The target is a bacterial MaoC-like domain-containing protein.

Target sequence: MADATLLTNAPVGAALPERTYGPITRTVLALFAGASGDHNPIHINIDFAKRAGMDDVFAHGMLSMAYLARYVQNFADASALRSWNVRFVAITPVNTSLICSATVASRDAGAVKLALRARTPDGVETLAGEAIISLEEAPGAPA

Starting minibinder sequence: NEDTRTATVSGVYETKSGRYYAIIFEVEVDADNNILRVLSASMRLVPSPAPTERELERRKVDADRLYRSFIHALGLDND

Folding the sequences together gives this model.
Amino acid sequence: MADATLLTNAPVGAALPERTYGPITRTVLALFAGASGDHNPIHINIDFAKRAGMDDVFAHGMLSMAYLARYVQNFADASALRSWNVRFVAITPVNTSLICSATVASRDAGAVKLALRARTPDGVETLAGEAIISLEEAPGAPA
Amino acid sequence: NEDTRTATVSGVYETKSGRYYAIIFEVEVDADNNILRVLSASMRLVPSPAPTERELERRKVDADRLYRSFIHALGLDND
């Protein structure tokens, strides 16, 4: 269940609490491939990845984005999401953790725009994006 | 690889609660129209009568797995 209190009160420029996910093991990649239907061998088959010039398999961009979406859901229900834009800016290596962060970029009467980032512990930014989240009162909220 | 190119794929998804999202991907494809990587993924709530997911654009690039993986990643099928 999301805790919307932080978004309701956070001013423009505020950083929301960060969260770390992972490590993203080869087992995690196999499970995500099955669940998502993305069976690209670059994420699963080490021999294939090496033939393609990589040192190892690497995470699906959509898996990294799934972590970023999970991160945002700590602050807002999925139903409050008005828009989502994520750019896949670098490969997320296998066995890395992923640090998700958000800053309040703007707000108006009914919505908050979050600037979203994900990075590896080494400081490599892997995702950059934005989400617009509705601040409309949840049905059944106390008056 | 010199045979790669950028393509835009788009569609509309209707959640179980009846919300509509326009979804747009920018992708890199090879000469056989296999998706090599996703450059960006975007989604925006849209009013009805937006096209349903059955009306996803027909194109040389088969984006059904990309679309499914995006829906799964964002949990839109749990609405």
């Amino acid at each position: 269940m999301a805790d919307a209190t932080l978004l309701t009160n956070a001013p423009v420029g505020a950083a929301l609490p960060e969260r770390t996910y992972g490590p993203i093991t080869r087992t995690v990649l196999a499970l995500f491939a099955g669940a998502s239907g993305d069976h690209n061998p670059i994420h699963i088959n080490i021999d294939f990845a090496k033939r393609a010039g990589m040192d190892d398999v690497f995470a699906h961009g959509m898996l990294s984005m799934a972590y970023l979406a999970r991160y945002v859901q700590n602050f807002a229900d999925a139903s409050a999401l008005r828009s989502w834009n994520v750019r896949f800016v670098a490969i997320t290596p296998v066995n890395t953790s992923l640090i998700c962060s958000a800053t309040v970029a703007s707000r108006d009467a009914g919505a908050v725009k979050l600037a979203l980032r994900a990075r590896t512990p080494d400081g490599v930014e892997t995702l950059a994006g934005e989400a617009i989240i509705s601040l409309e009162e949840a049905p059944g909220a106390p008056a | 690889n010199e045979d790669t190119r950028t393509a835009t794929v788009s569609g509309v998804y209707e959640t179980k609660s009846g919300r509509y999202y326009a979804i747009i991907f920018e992708v890199e494809v090879d000469a056989d129209n296999n998706i090599l990587r996703v450059l960006s993924a975007s989604m925006r709530l849209v009013p009805s009568p937006a096209p349903t997911e059955r009306e996803l654009e027909r194109r040389k690039v088969d984006a059904d797995r990309l679309y499914r993986s995006f829906i799964h990643a964002l949990g839109l099928d749990n609405d």

All structures here are computed, and so is every verdict on whether a swap helps, hurts or preserves binding.

## Design 1: A41H

The first swap, A41H in the binder's third strand, is predicted to weaken binding severely. The original alanine makes a backbone hydrogen bond with target V86 and rests against target F88. With histidine, the binder cannot be placed reliably, perhaps because the ring needs more room than this spot offers. The starting sequence remains the baseline.

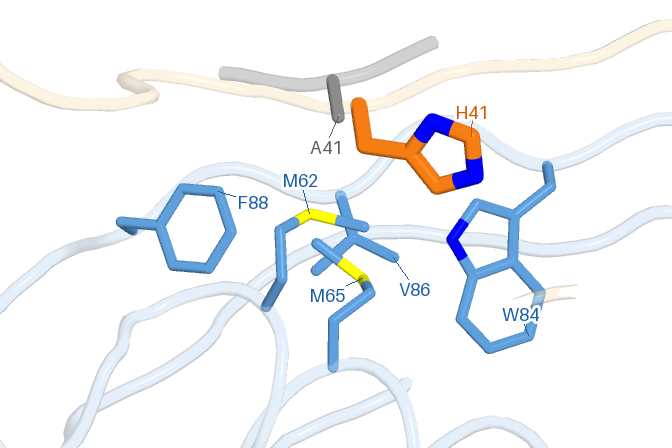
A41H near target M62, M65, W84, V86 and F88, with the old side chain in gray, the new one in orange and target residues in blue. Each close-up shows one of several predicted models, with close polar atoms joined by dashes; the text goes by what most predictions agree on, which may be fewer bonds.

## Design 2: R19Q, S40W, R44N

Together, R19Q in strand 2 and S40W and R44N in strand 3 rank lower than the baseline and are dropped. The tryptophan reaches target N85 as well as R87, and the asparagine hydrogen-bonds to target S83. However, the glutamine only grazes target S79, where arginine sat snugly, and binder A41 loses target F88. No single swap can be blamed.

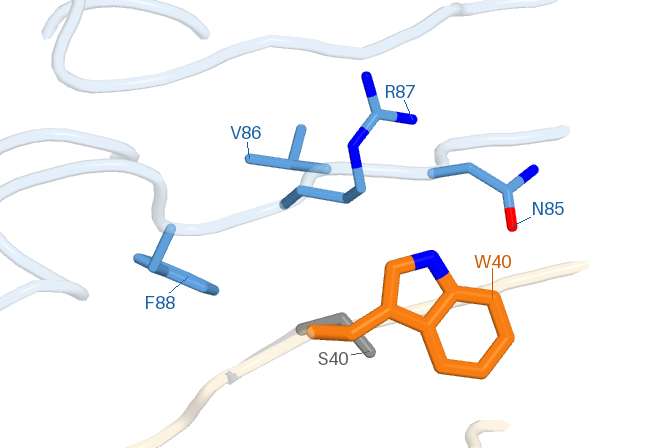
S40W beside target N85, V86, R87 and F88.

## Design 3: S69T

S69T, in the binder's helix, is predicted to strengthen binding. Serine touches target M62, while threonine keeps that contact and also reaches target F32. Its extra methyl group probably suits these nonpolar neighbors, although binder F25 loses target M62 and binder H72 loses target F32 and A35. This design becomes the baseline.

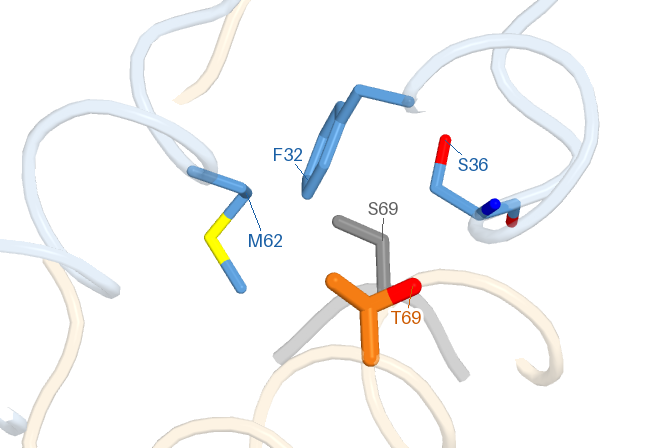
S69T with target F32, S36 and M62.

## Design 4: L36Y, L45V, G75R

Combining L36Y and L45V in strand 3 with G75R after the helix leaves predicted binding about the same. Binder position 36 still only brushes target N40, and valine preserves leucine's backbone hydrogen bond and packing with target R82. The arginine adds a hydrogen bond to target Q73 with no evident net benefit, so the baseline stands.

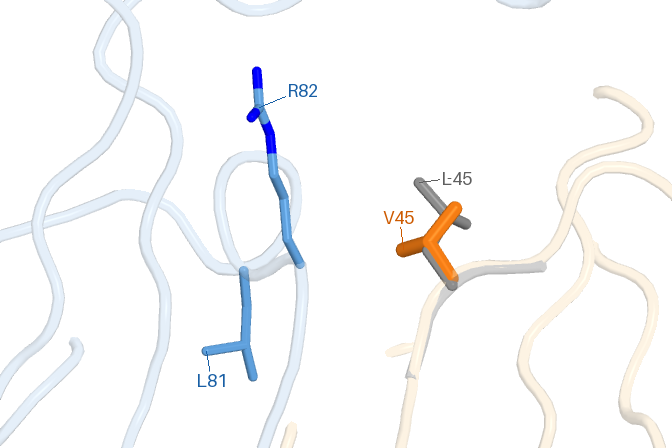
L45V next to target L81 and R82.

## Design 5: F70Y

The helix swap F70Y brings a large predicted loss and is rejected. Phenylalanine nestles among target M62, M65 and W84. Tyrosine keeps the methionines but loses W84, and binder A41, M43 and L74 also give up contacts. A likely cause is the added hydroxyl, which is costly to bury among nonpolar side chains without a hydrogen-bond partner.

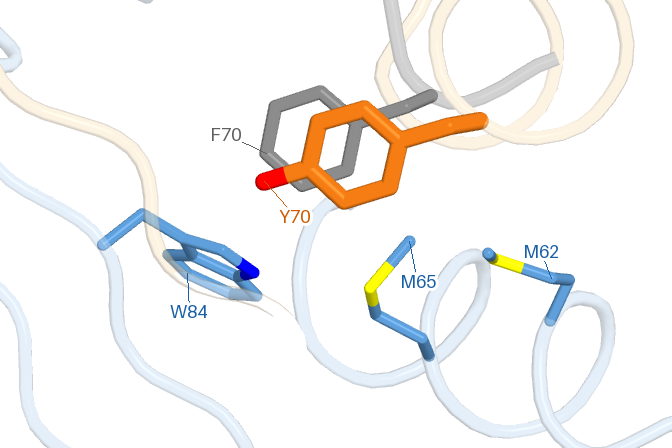
F70Y among target M62, M65 and W84.

## Design 6: V38P

With V38P in strand 3, the design ranks about level with the baseline. Proline retains valine's contact with target F88 and adds target M62, while binder S42 trades packing for a hydrogen bond with target N85. The rigid ring seems tolerated here, but the swap is not kept.

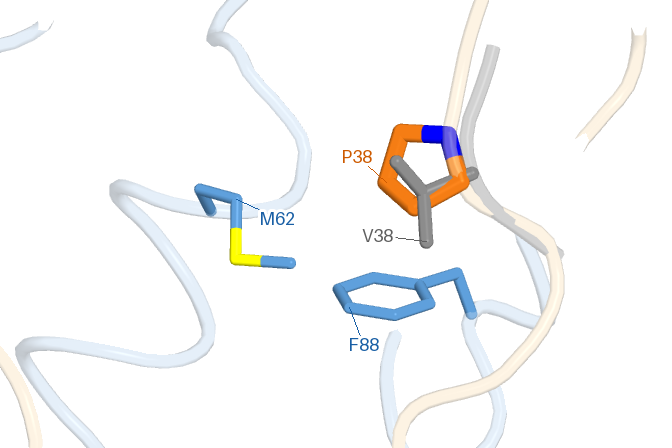
V38P alongside target M62 and F88.

## Design 7: L45E, A73R, L74Y

L45E in strand 3, joined by A73R and L74Y in the helix, is computed to be highly unfavorable. In the baseline, binder L45 pairs with target R82, binder A73 sits against target A66, and binder L74 lies among target M65, A69, L81 and W84. No dependable complex emerges after the swaps, and all are discarded. Larger, more polar side chains may disrupt this nonpolar helix face, though their effects cannot be separated from that of L45E.

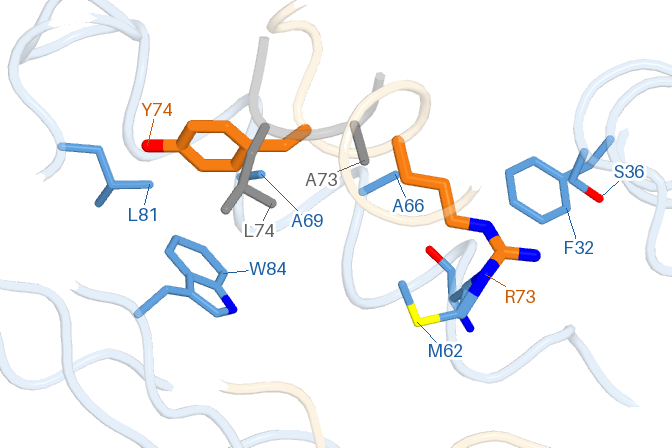
L74Y and A73R near target residues including M62, A66, A69, L81 and W84.

## Design 8: V38T, A41Q, R44E

Three swaps in strand 3, V38T, A41Q and R44E, produce a predicted loss and are set aside. Threonine still touches target F88, and glutamate stays as loosely associated with target R82 and S83 as arginine was. Glutamine keeps the backbone bond to target V86 but leans on target M65 and W84 in place of F88. Meanwhile, binder R65 loses its salt bridge to target D38.

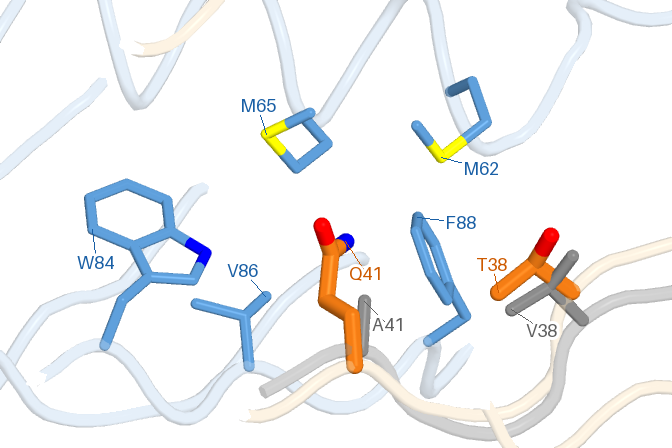
A41Q and V38T with target M62, M65, W84, V86 and F88.

## Design 9: V38T

On its own, V38T makes little difference to predicted binding and is not adopted. Threonine resembles valine in shape and holds the same contact with target F88. The salt bridge from binder R65 to target D38 vanishes here too, so it is unlikely to explain the previous loss. That points to A41Q or R44E, and crowding at position 41 would also fit the A41H result.

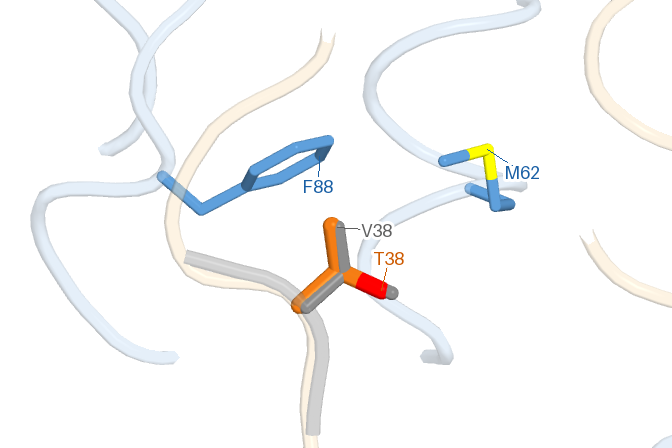
V38T beside target M62 and F88.

## Design 10: S40T, F70L, D79I

S40T in strand 3, F70L in the helix and D79I at the C-terminus give a predicted gain. Threonine maintains serine's contact with target R87. Leucine stays against target M65 but lets go of M62 and W84. Isoleucine settles onto target A78 and S79, whereas aspartate had no lasting partner.

The new terminal contact may help, but no swap is tested alone. Since both leucine and tyrosine at position 70 lose target W84, the hydroxyl looks like the better explanation for F70Y. All three swaps join S69T in the baseline.

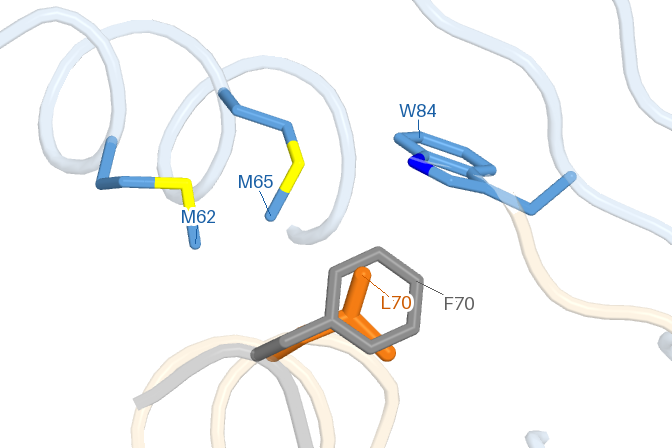
F70L among target M62, M65 and W84.

## Design 11: L39F

The strand 3 swap L39F is computed to be roughly neutral, leaving the baseline in place. Both residues hydrogen-bond to target F88 through the backbone, which probably explains why the choice between these side chains matters little, despite some shifts in packing elsewhere.

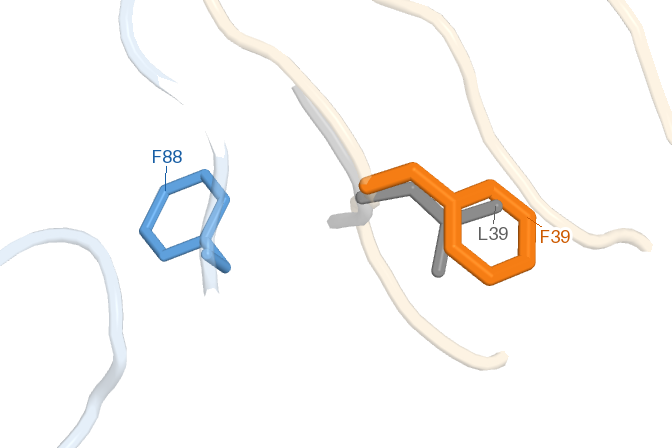
L39F next to target F88.

## Design 12: V38P

Tried on the current baseline, V38P again leaves predicted binding essentially unchanged and is not retained. Proline touches target M62 in addition to F88, as before, showing that an extra contact need not raise a design's rank.

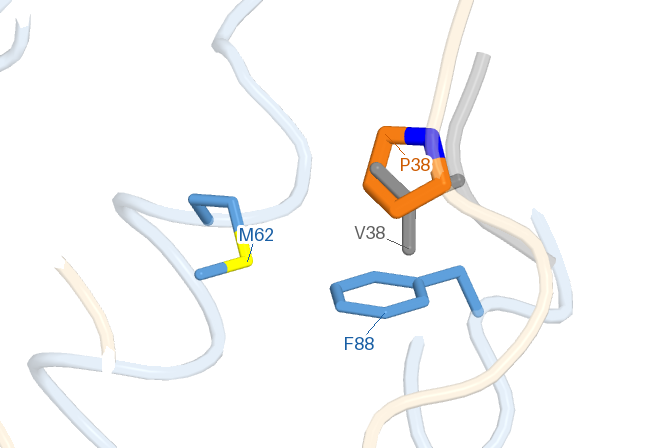
V38P with target M62 and F88 nearby.

## Design 13: E2P, A22K, H72R

E2P near the N-terminus, A22K in strand 2 and H72R in the helix rank about even with the baseline, which stays. None of the replaced residues has a steady hold on the target at this stage. Of the new ones, only arginine comes close, skimming target A35, so all three positions appear peripheral.

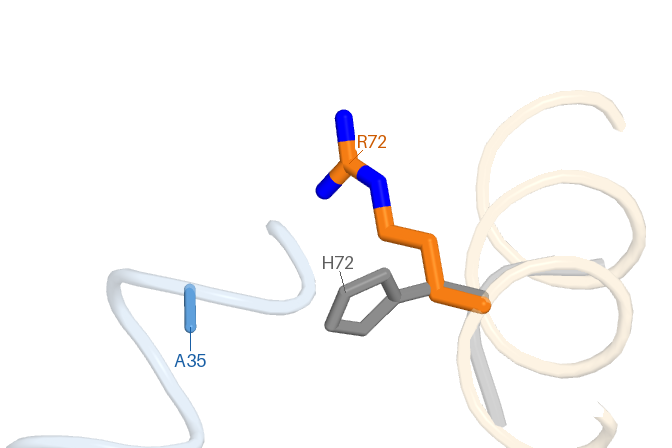
H72R near target A35.

## Design 14: M43F

M43F in strand 3 is predicted to weaken binding, so methionine stays. Both residues lie against target L81, S83 and W84 and make a backbone hydrogen bond with W84, so the contacts do not explain the loss. Flexible methionine may simply fit this spot better than a rigid ring.

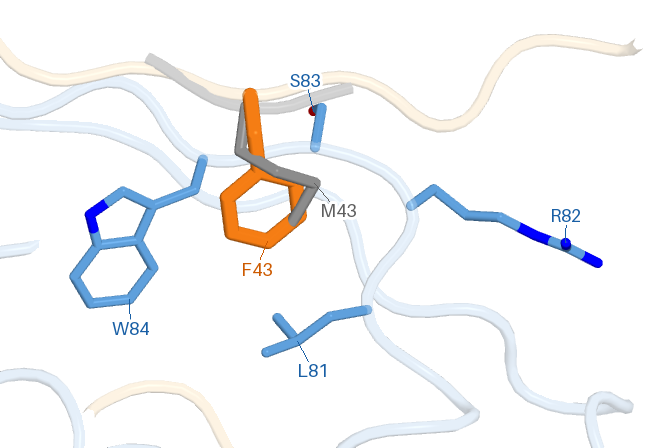
M43F against target L81, R82, S83 and W84.

## Design 15: E14Q, N33D, L56P

E14Q in strand 1 and the loop swaps N33D and L56P yield neither a clear predicted gain nor a loss. These positions make no lasting contact with the target before or after, and the baseline is unchanged.

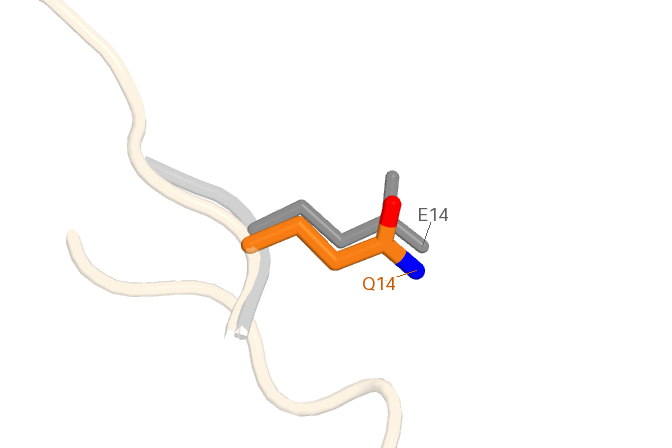
E14Q, with no target residue close enough to show.

## Design 16: A7V

After A7V in strand 1, predicted binding holds about steady, and the swap is left out. Neither residue engages the target consistently. Binder A41 shifts from target F88 to M65, and binder L70 from target M65 to M62, apparently with little consequence.

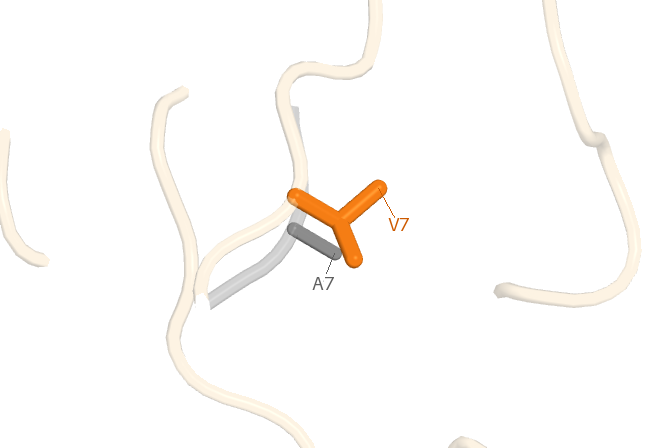
A7V, with no target residue near enough to draw.

## Design 17: F25R, L36I, L45K

F25R in strand 2, with L36I and L45K in strand 3, ranks far lower and is not kept. In the baseline, binder F25 touches target M62, binder L36 grazes target N40, and binder L45 lies along target R82. The altered binder has no trustworthy placement. Arginine may bury a charge beside target M62 or disturb the binder's fold, and lysine may repel target R82, but neither idea is tested separately.

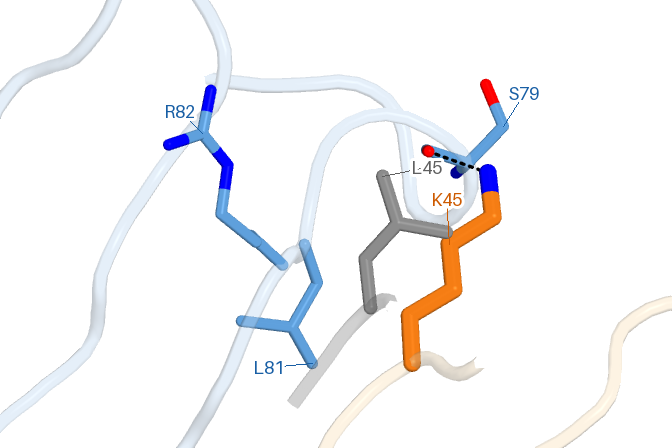
L45K near target S79, L81 and R82.

## What the predictions favor

The best overall is design 10, which carries S40T, S69T, F70L and D79I. It ranks far higher than the start, and its interface is predicted with confidence.

Final sequence: NEDTRTATVSGVYETKSGRYYAIIFEVEVDADNNILRVLTASMRLVPSPAPTERELERRKVDADRLYRTLIHALGLDNI

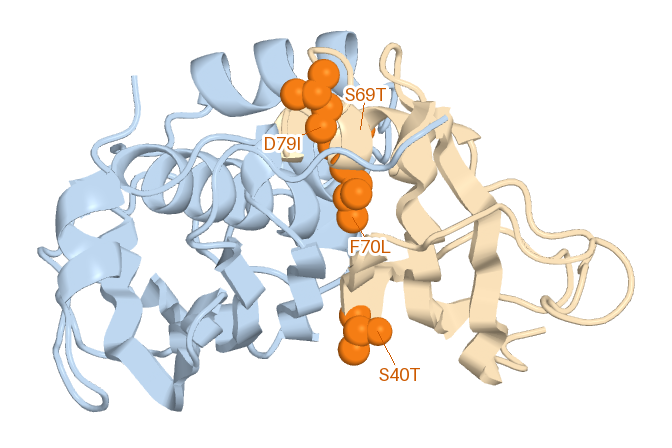
The final complex, with the target in pale blue, the binder in pale orange and side chains that differ from the start as orange spheres.

The predictions favor a binder strand that pairs with the target's R82 to F88 strand, through backbone hydrogen bonds from binder positions 39, 41, 43 and 45. They prefer small alanine at 41 and methionine over phenylalanine at 43. Leucine or valine serves at 45, while both designs with a charge there rank far lower, though each carries other swaps. Position 38 accepts valine, threonine or proline, and 39 takes leucine or phenylalanine.

Alongside that strand, they favor a helix presenting compact, mostly nonpolar side chains to target F32, M62, M65, A66, L81 and W84. In the binder this means threonine at 69, leucine at 70 and 74, and alanine at 73, supported by F25 and possibly by I79 against target A78 and S79. The clearest things to avoid are histidine at 41 and tyrosine at 70. Evidence from combined swaps also cautions against large charged or polar residues at 25, 73 and 74.